Side-chain replacements in a minibinder against a bacterial NIPSNAP protein

The target is a bacterial NIPSNAP domain-containing protein, possibly represented here by a single domain. Its binding site combines exposed strand edges with a largely hydrophobic surface.

Target sequence: MDVQFGKLGAALEIIKEWGAEKKKSSGFAKSTGGVVYTGYIGVSAAHIVDEYVFNSLDEFEKALADMAQPQFKPFAERMAQVIIPGTQKWQIFKIIG

Starting binder, 63 residues: GPVDDVPLAVSFLDVLLANPGSPEARRAFRRVLRELSAEAEDPEDAELARKLSAIIERAFRRQ

The binder's single strand forms backbone hydrogen bonds with two target segments, D50 to F54 and Q91 to I95. Its first helix reaches target W18, M67 and W90, its second lies beside Q88 to W90, and its third covers L57, F60 and L64.

All structures and changes in binding described here are computational predictions, not experimental observations. Each variant is built on, and compared with, the best design so far, called the incumbent.

1. L8I/L17V/I56Y ranks far lower than the starting design. Binder I8 keeps its strand pairing but trades target K94 for F60, which binder Y56 no longer touches. The binder shifts: V17 moves from target L64, M67 and W90 toward M1 and W18, and binder D14 loses its salt bridge to K22. No single replacement can be blamed for the shift.

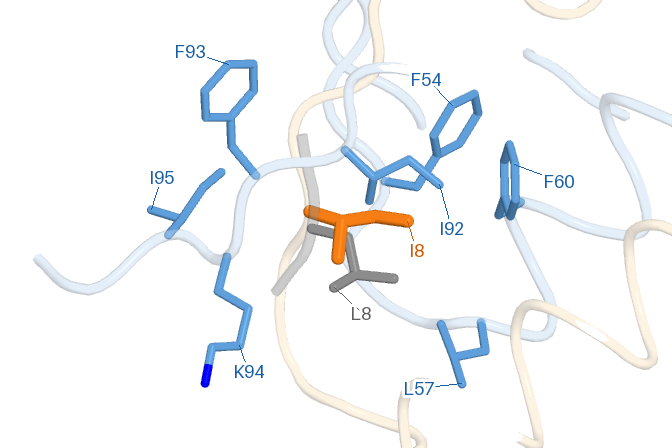
L8I near target F54, F60, I92 and K94, with the old side chain gray, the new one orange and target residues blue. In every panel, a dashed line is a polar contact in that particular model; the description keeps to bonds found in a majority of the models.

2. L13F/I55Y falls far below the incumbent. The larger binder F13 reaches target F28, F54 and A63, but both new rings lose target F60, and binder F12 loses its backbone bond to D50. The added bulk may disturb the strand's fit.

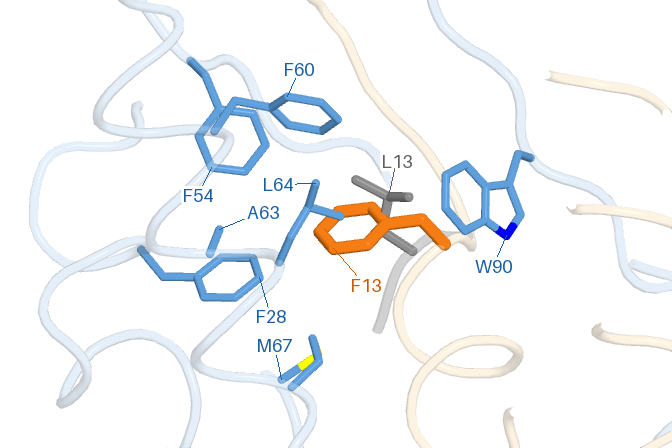
L13F among target F28, F54, F60 and W90.

3. With P7L/F60D, the design ranks far lower, and no reliable complex is predicted. Binder P7 had rested on target I95, and binder F60 on W90. Losing proline's rigidity before the strand, or placing a charge against tryptophan, could each be costly.

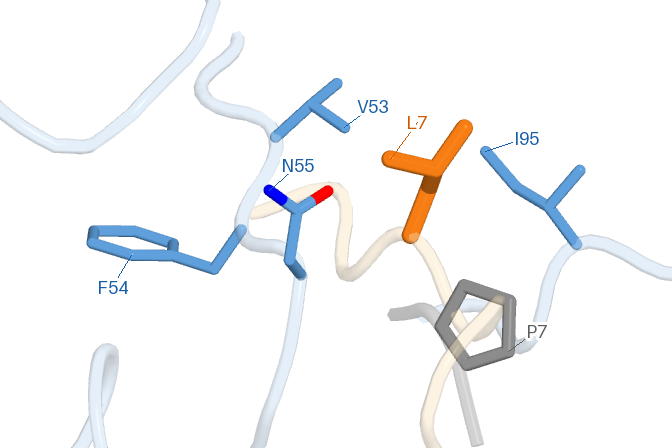
P7L beside target V53, N55 and I95.

4. D5N/L8A ranks far lower and cannot be placed confidently on the target. Binder D5 only grazed target N55 and S56, whereas binder L8 lay against I92 and K94. Alanine may be too short to support the strand, although its effect is not isolated.

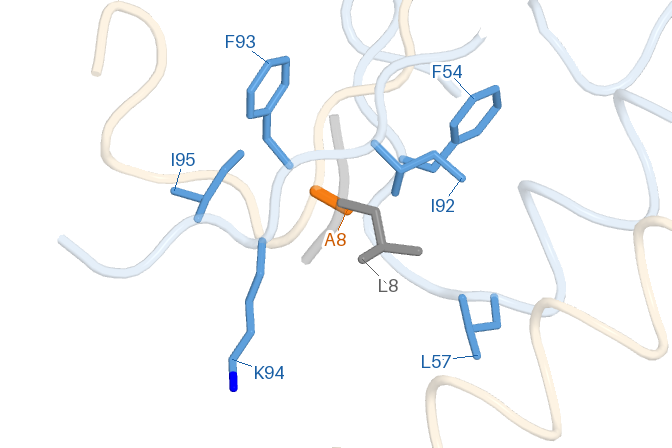
L8A near target F54, I92 and K94.

5. S11R/E24D ranks higher and becomes the incumbent. Binder S11 offered only a backbone bond to target Q91. Arginine keeps it, lays its long chain over target V49 and F93, and adds a salt bridge to E51 and a hydrogen bond to Y37. In the second helix, the shorter binder D24 gains hydrogen bonds to target Q88 and the G86 backbone. Either replacement could account for the gain.

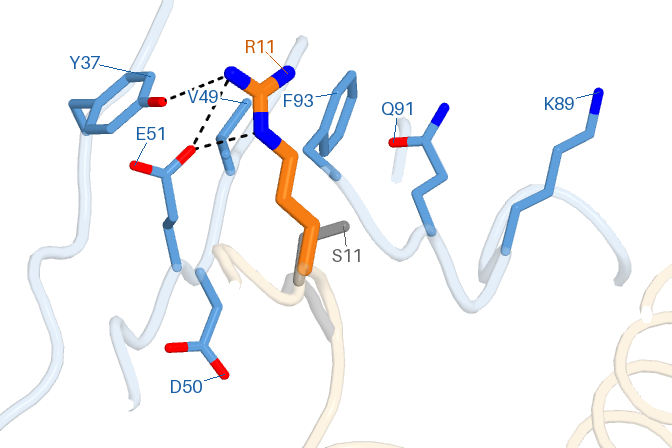
S11R with target Y37, V49, E51 and F93.

6. F12L/L16P/Q63V ranks about level with the incumbent and is not retained. Binder L12 gives up target I48 and V49 but gains a backbone bond to W90. Binder P16 keeps W90 while losing Q88, and V63 only brushes target A68. The gains and losses may offset each other.

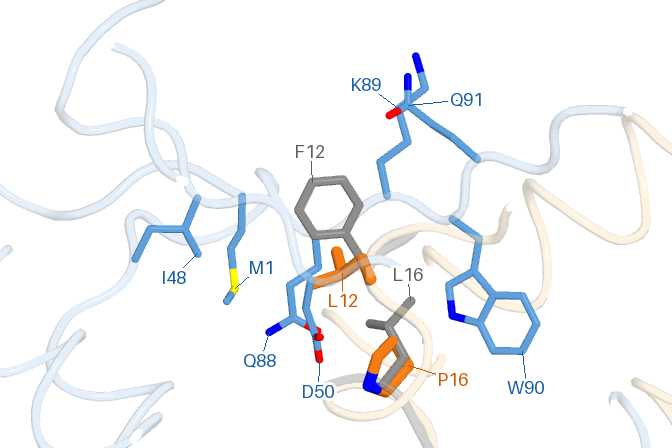
F12L and L16P near target M1, I48, Q88 and W90.

7. V15I/L48A drops the design far down the ranking. Binder I15 retains target M1 and W18 and adds M79, but A48 no longer spans target L57 and K94. Binder L8 also leaves K94, suggesting that the two leucines had supported each other.

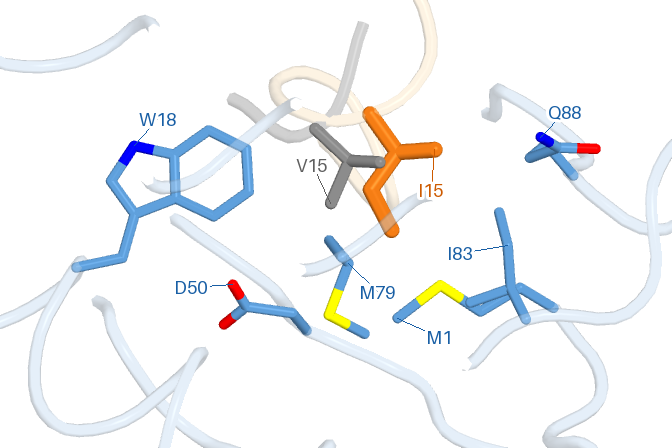
V15I beside target M1, W18 and M79.

8. V10I/L17I/L52I leaves the ranking essentially unchanged, so the incumbent stays. Binder I10 keeps target F54, F60 and I92 but loses W90, which binder I17 picks up. Binder I52 draws back from target L57 and F60. These conservative hydrophobic exchanges appear tolerable together.

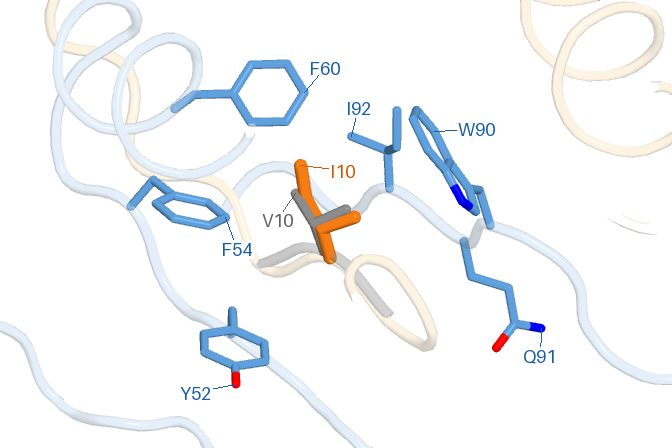
V10I among target Y52, F54, F60 and I92.

9. F12Y/L16A/L48G ranks far lower. Binder Y12 gains a hydrogen bond to target H47, but A16 loses target Q88 and G48 loses L57 and K94. As in variant 7, shortening binder L48 accompanies a large fall, though neither variant isolates it. Glycine may also destabilize the helix.

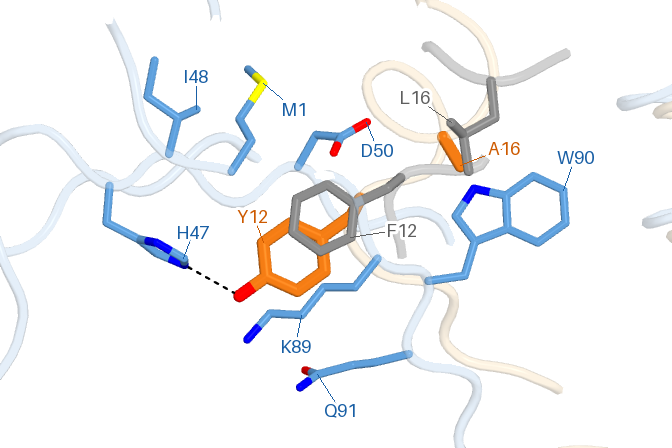
F12Y and L16A near target H47, D50, K89 and W90.

10. A18V/I56L ranks lower than the incumbent. Binder L56 touches the same target F60 and W90 as its predecessor, while V18 leaves target W18 for K73 and A76, keeping F72. Branched valine may fit beside the tryptophan less easily than alanine does.

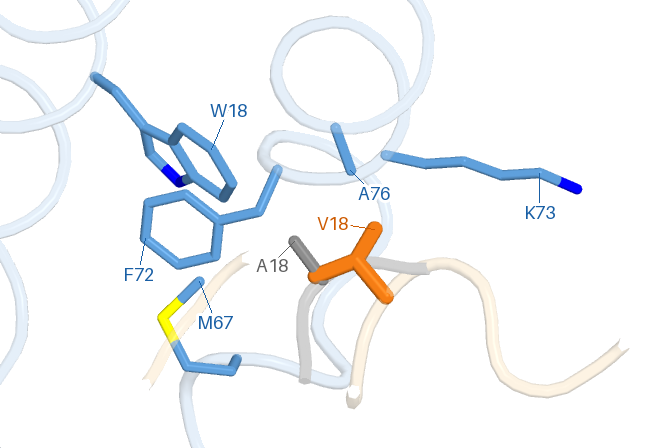
A18V with target W18, F72, K73 and A76.

11. For A9P/R58L, the ranking is far lower and the binding arrangement uncertain. Binder A9 had paired with the backbone of target F93, and proline lacks the amide hydrogen used in strand pairing. Leucine, in turn, cannot reproduce the salt bridge from binder R58 to target E61.

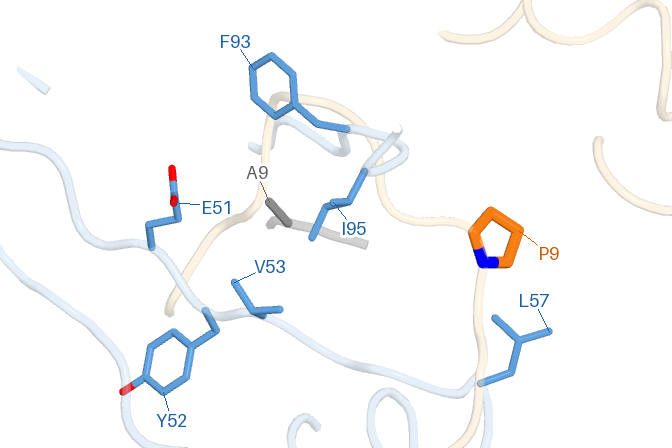
A9P laid onto the earlier design's pose, near target E51, F93 and I95.

12. D5N/L13P ranks higher, and both replacements are carried forward. Binder N5 stays at the fringe of the interface. Binder P13 exchanges target F54, F60 and L64 for Y52 while keeping M67 and W90, and its neighbor D14 gains a hydrogen bond to target Y52. Proline often suits the start of a helix and may steady this junction, although a contribution from N5 cannot be excluded.

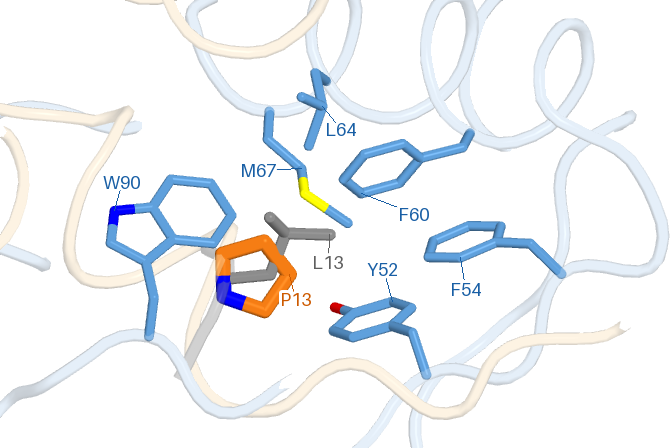
L13P among target Y52, F54, M67 and W90.

13. A9R/D14P ranks lower. Binder R9 adds a salt bridge to target E51, but P14 forfeits the salt bridge to K22 and the hydrogen bond to Y52. Binder F12 also leaves target M1, I48 and V49. These losses may outweigh both the new bridge and the removal of a negative charge near target D50.

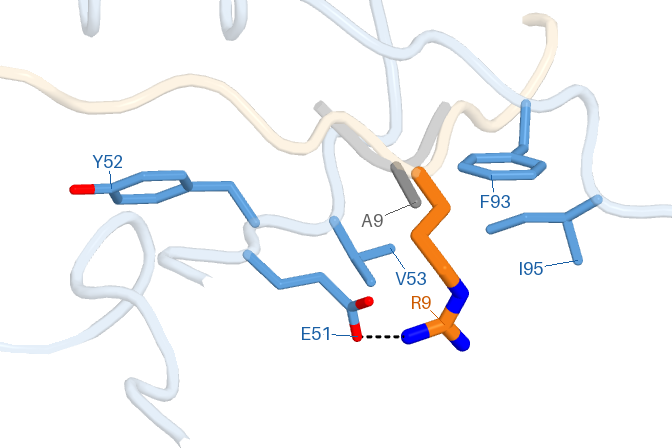
A9R beside target E51, F93 and I95.

14. R11K/D24R places the design lower. Binder K11 preserves arginine's packing but not its polar bonds to target E51 and Y37. Binder R24 touches only target P85, losing the hydrogen bonds to G86 and Q88. Positive charge alone thus seems insufficient to engage E51, though either replacement could explain the ranking.

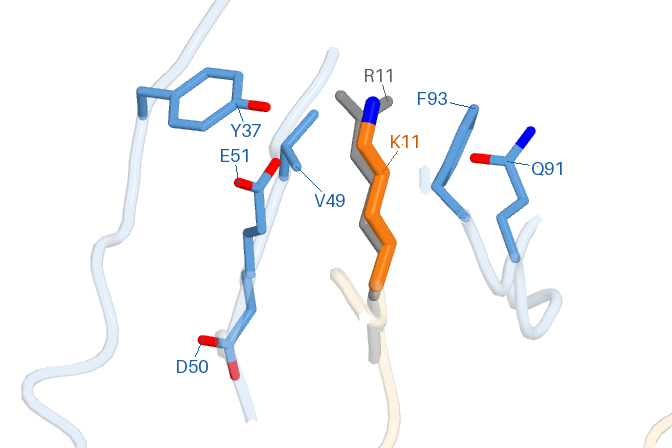
R11K with target Y37, V49, E51 and F93.

15. A28S/F29K/F60Y ranks higher and takes over as the incumbent. Where alanine made only glancing contact, binder S28 meets target K89 and hydrogen-bonds to the W90 backbone. Binder F60 had no stable contact in the preceding incumbent, whereas Y60 both packs against and hydrogen-bonds to target W90. Binder position 29 remains peripheral. The two hydroxyls plausibly help, but their effects are not separated.

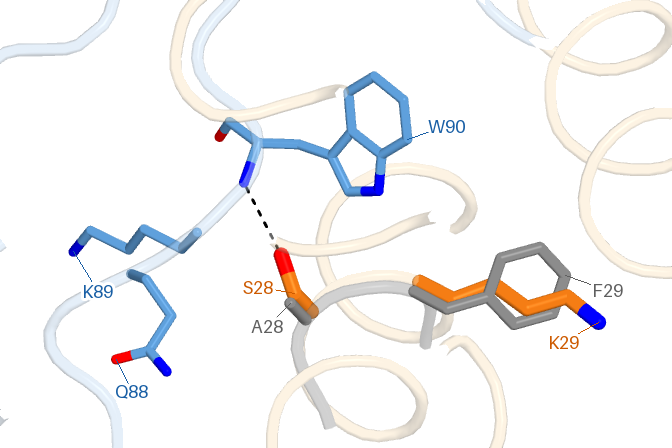
A28S and F29K near target Q88, K89 and W90.

16. L52F/I55H ranks far lower, yielding no dependable model of the complex. Binder L52 had touched target F60, and I55 had covered target L57, F60 and E61. A bulkier phenylalanine and a more polar histidine may suit this patch poorly.

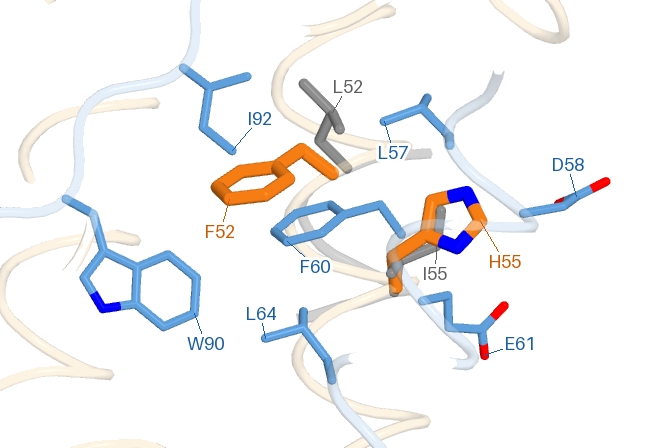
L52F and I55H near target L57, F60, E61 and L64.

17. R58A/Y60Q comes out far below the incumbent. Neither new side chain holds a contact, so the binder's third helix loses its salt bridge to target E61 and its tyrosine interactions with W90. Glutamine can form hydrogen bonds but offers no ring to set against tryptophan. Either loss may drive the fall.

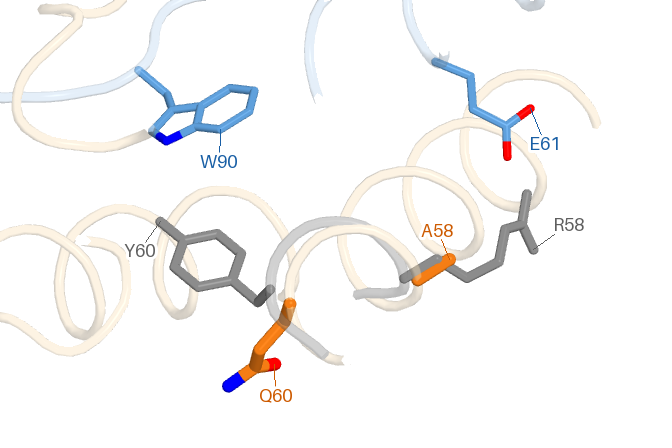
R58A and Y60Q with target E61 and W90.

18. A9W/A18W/R62N ranks far lower. Binder W9 adds target V53 and a hydrogen bond to E51, while the tryptophan at binder position 18 leaves target W18 and F72 for nearby residues including M67 and K73. Binder position 62 stays clear of the target. Binder F12 moves off target M1 and V49, suggesting that the large rings gain their contacts by distorting the interface.

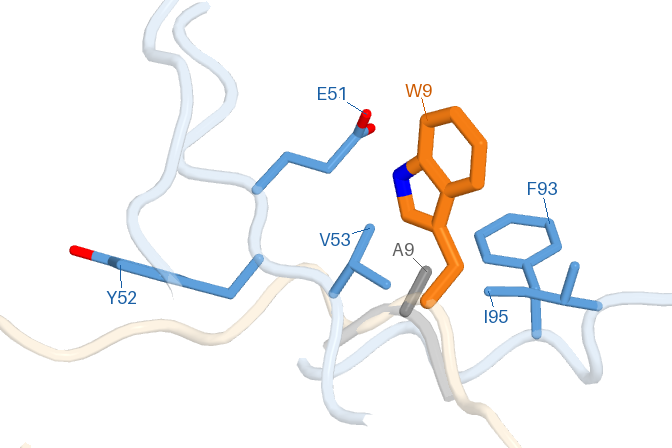
A9W beside target E51, V53, F93 and I95.

The best design overall is variant 15, which carries D5N/S11R/L13P/E24D/A28S/F29K/F60Y. It ranks far higher than the starting design, and its interface is predicted with confidence.

Final binder: GPVDNVPLAVRFPDVLLANPGSPDARRSKRRVLRELSAEAEDPEDAELARKLSAIIERAYRRQ

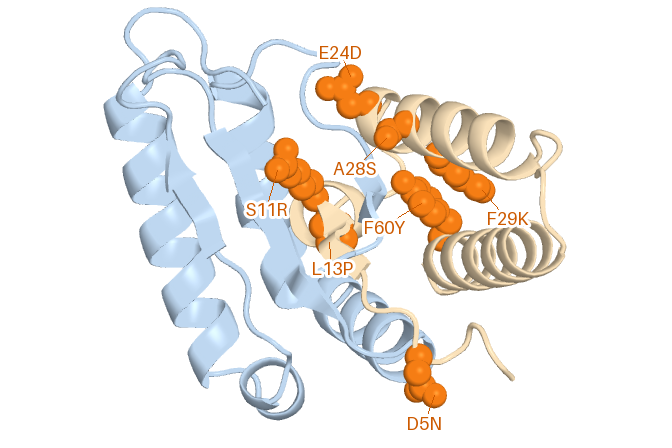
The final complex, with the target pale blue, the binder pale orange and side chains that differ from the start as orange spheres.

The predictions favor a binder whose residues 7 to 12 pair with the target's backbone on both sides. Because replacements come in groups, the preferences at individual positions are inferences. Along the binder's strand, they point to leucine at 8, alanine at 9, valine or isoleucine at 10, and arginine at 11 to reach target E51. The first helix does well with proline at 13, aspartate at 14 facing target K22 and Y52, and a small residue at 18. Binder D24, S28 and Y60 supply hydrogen bonds to the target's G86 to W90 loop. Aliphatic binder L48, L52 and I55 cover target L57 and F60, with binder R58 pairing with E61 alongside.

The predictions disfavor proline within the strand, shortened side chains at binder positions 8 and 48, bulky residues at 9 and 18, and rings at 13, 52, 55 and 56. Variants that remove binder R58 or the aromatic ring at 60 also fare poorly. This target appears to reward added polar contacts when the strand pairing and the hydrophobic packing around it are largely preserved.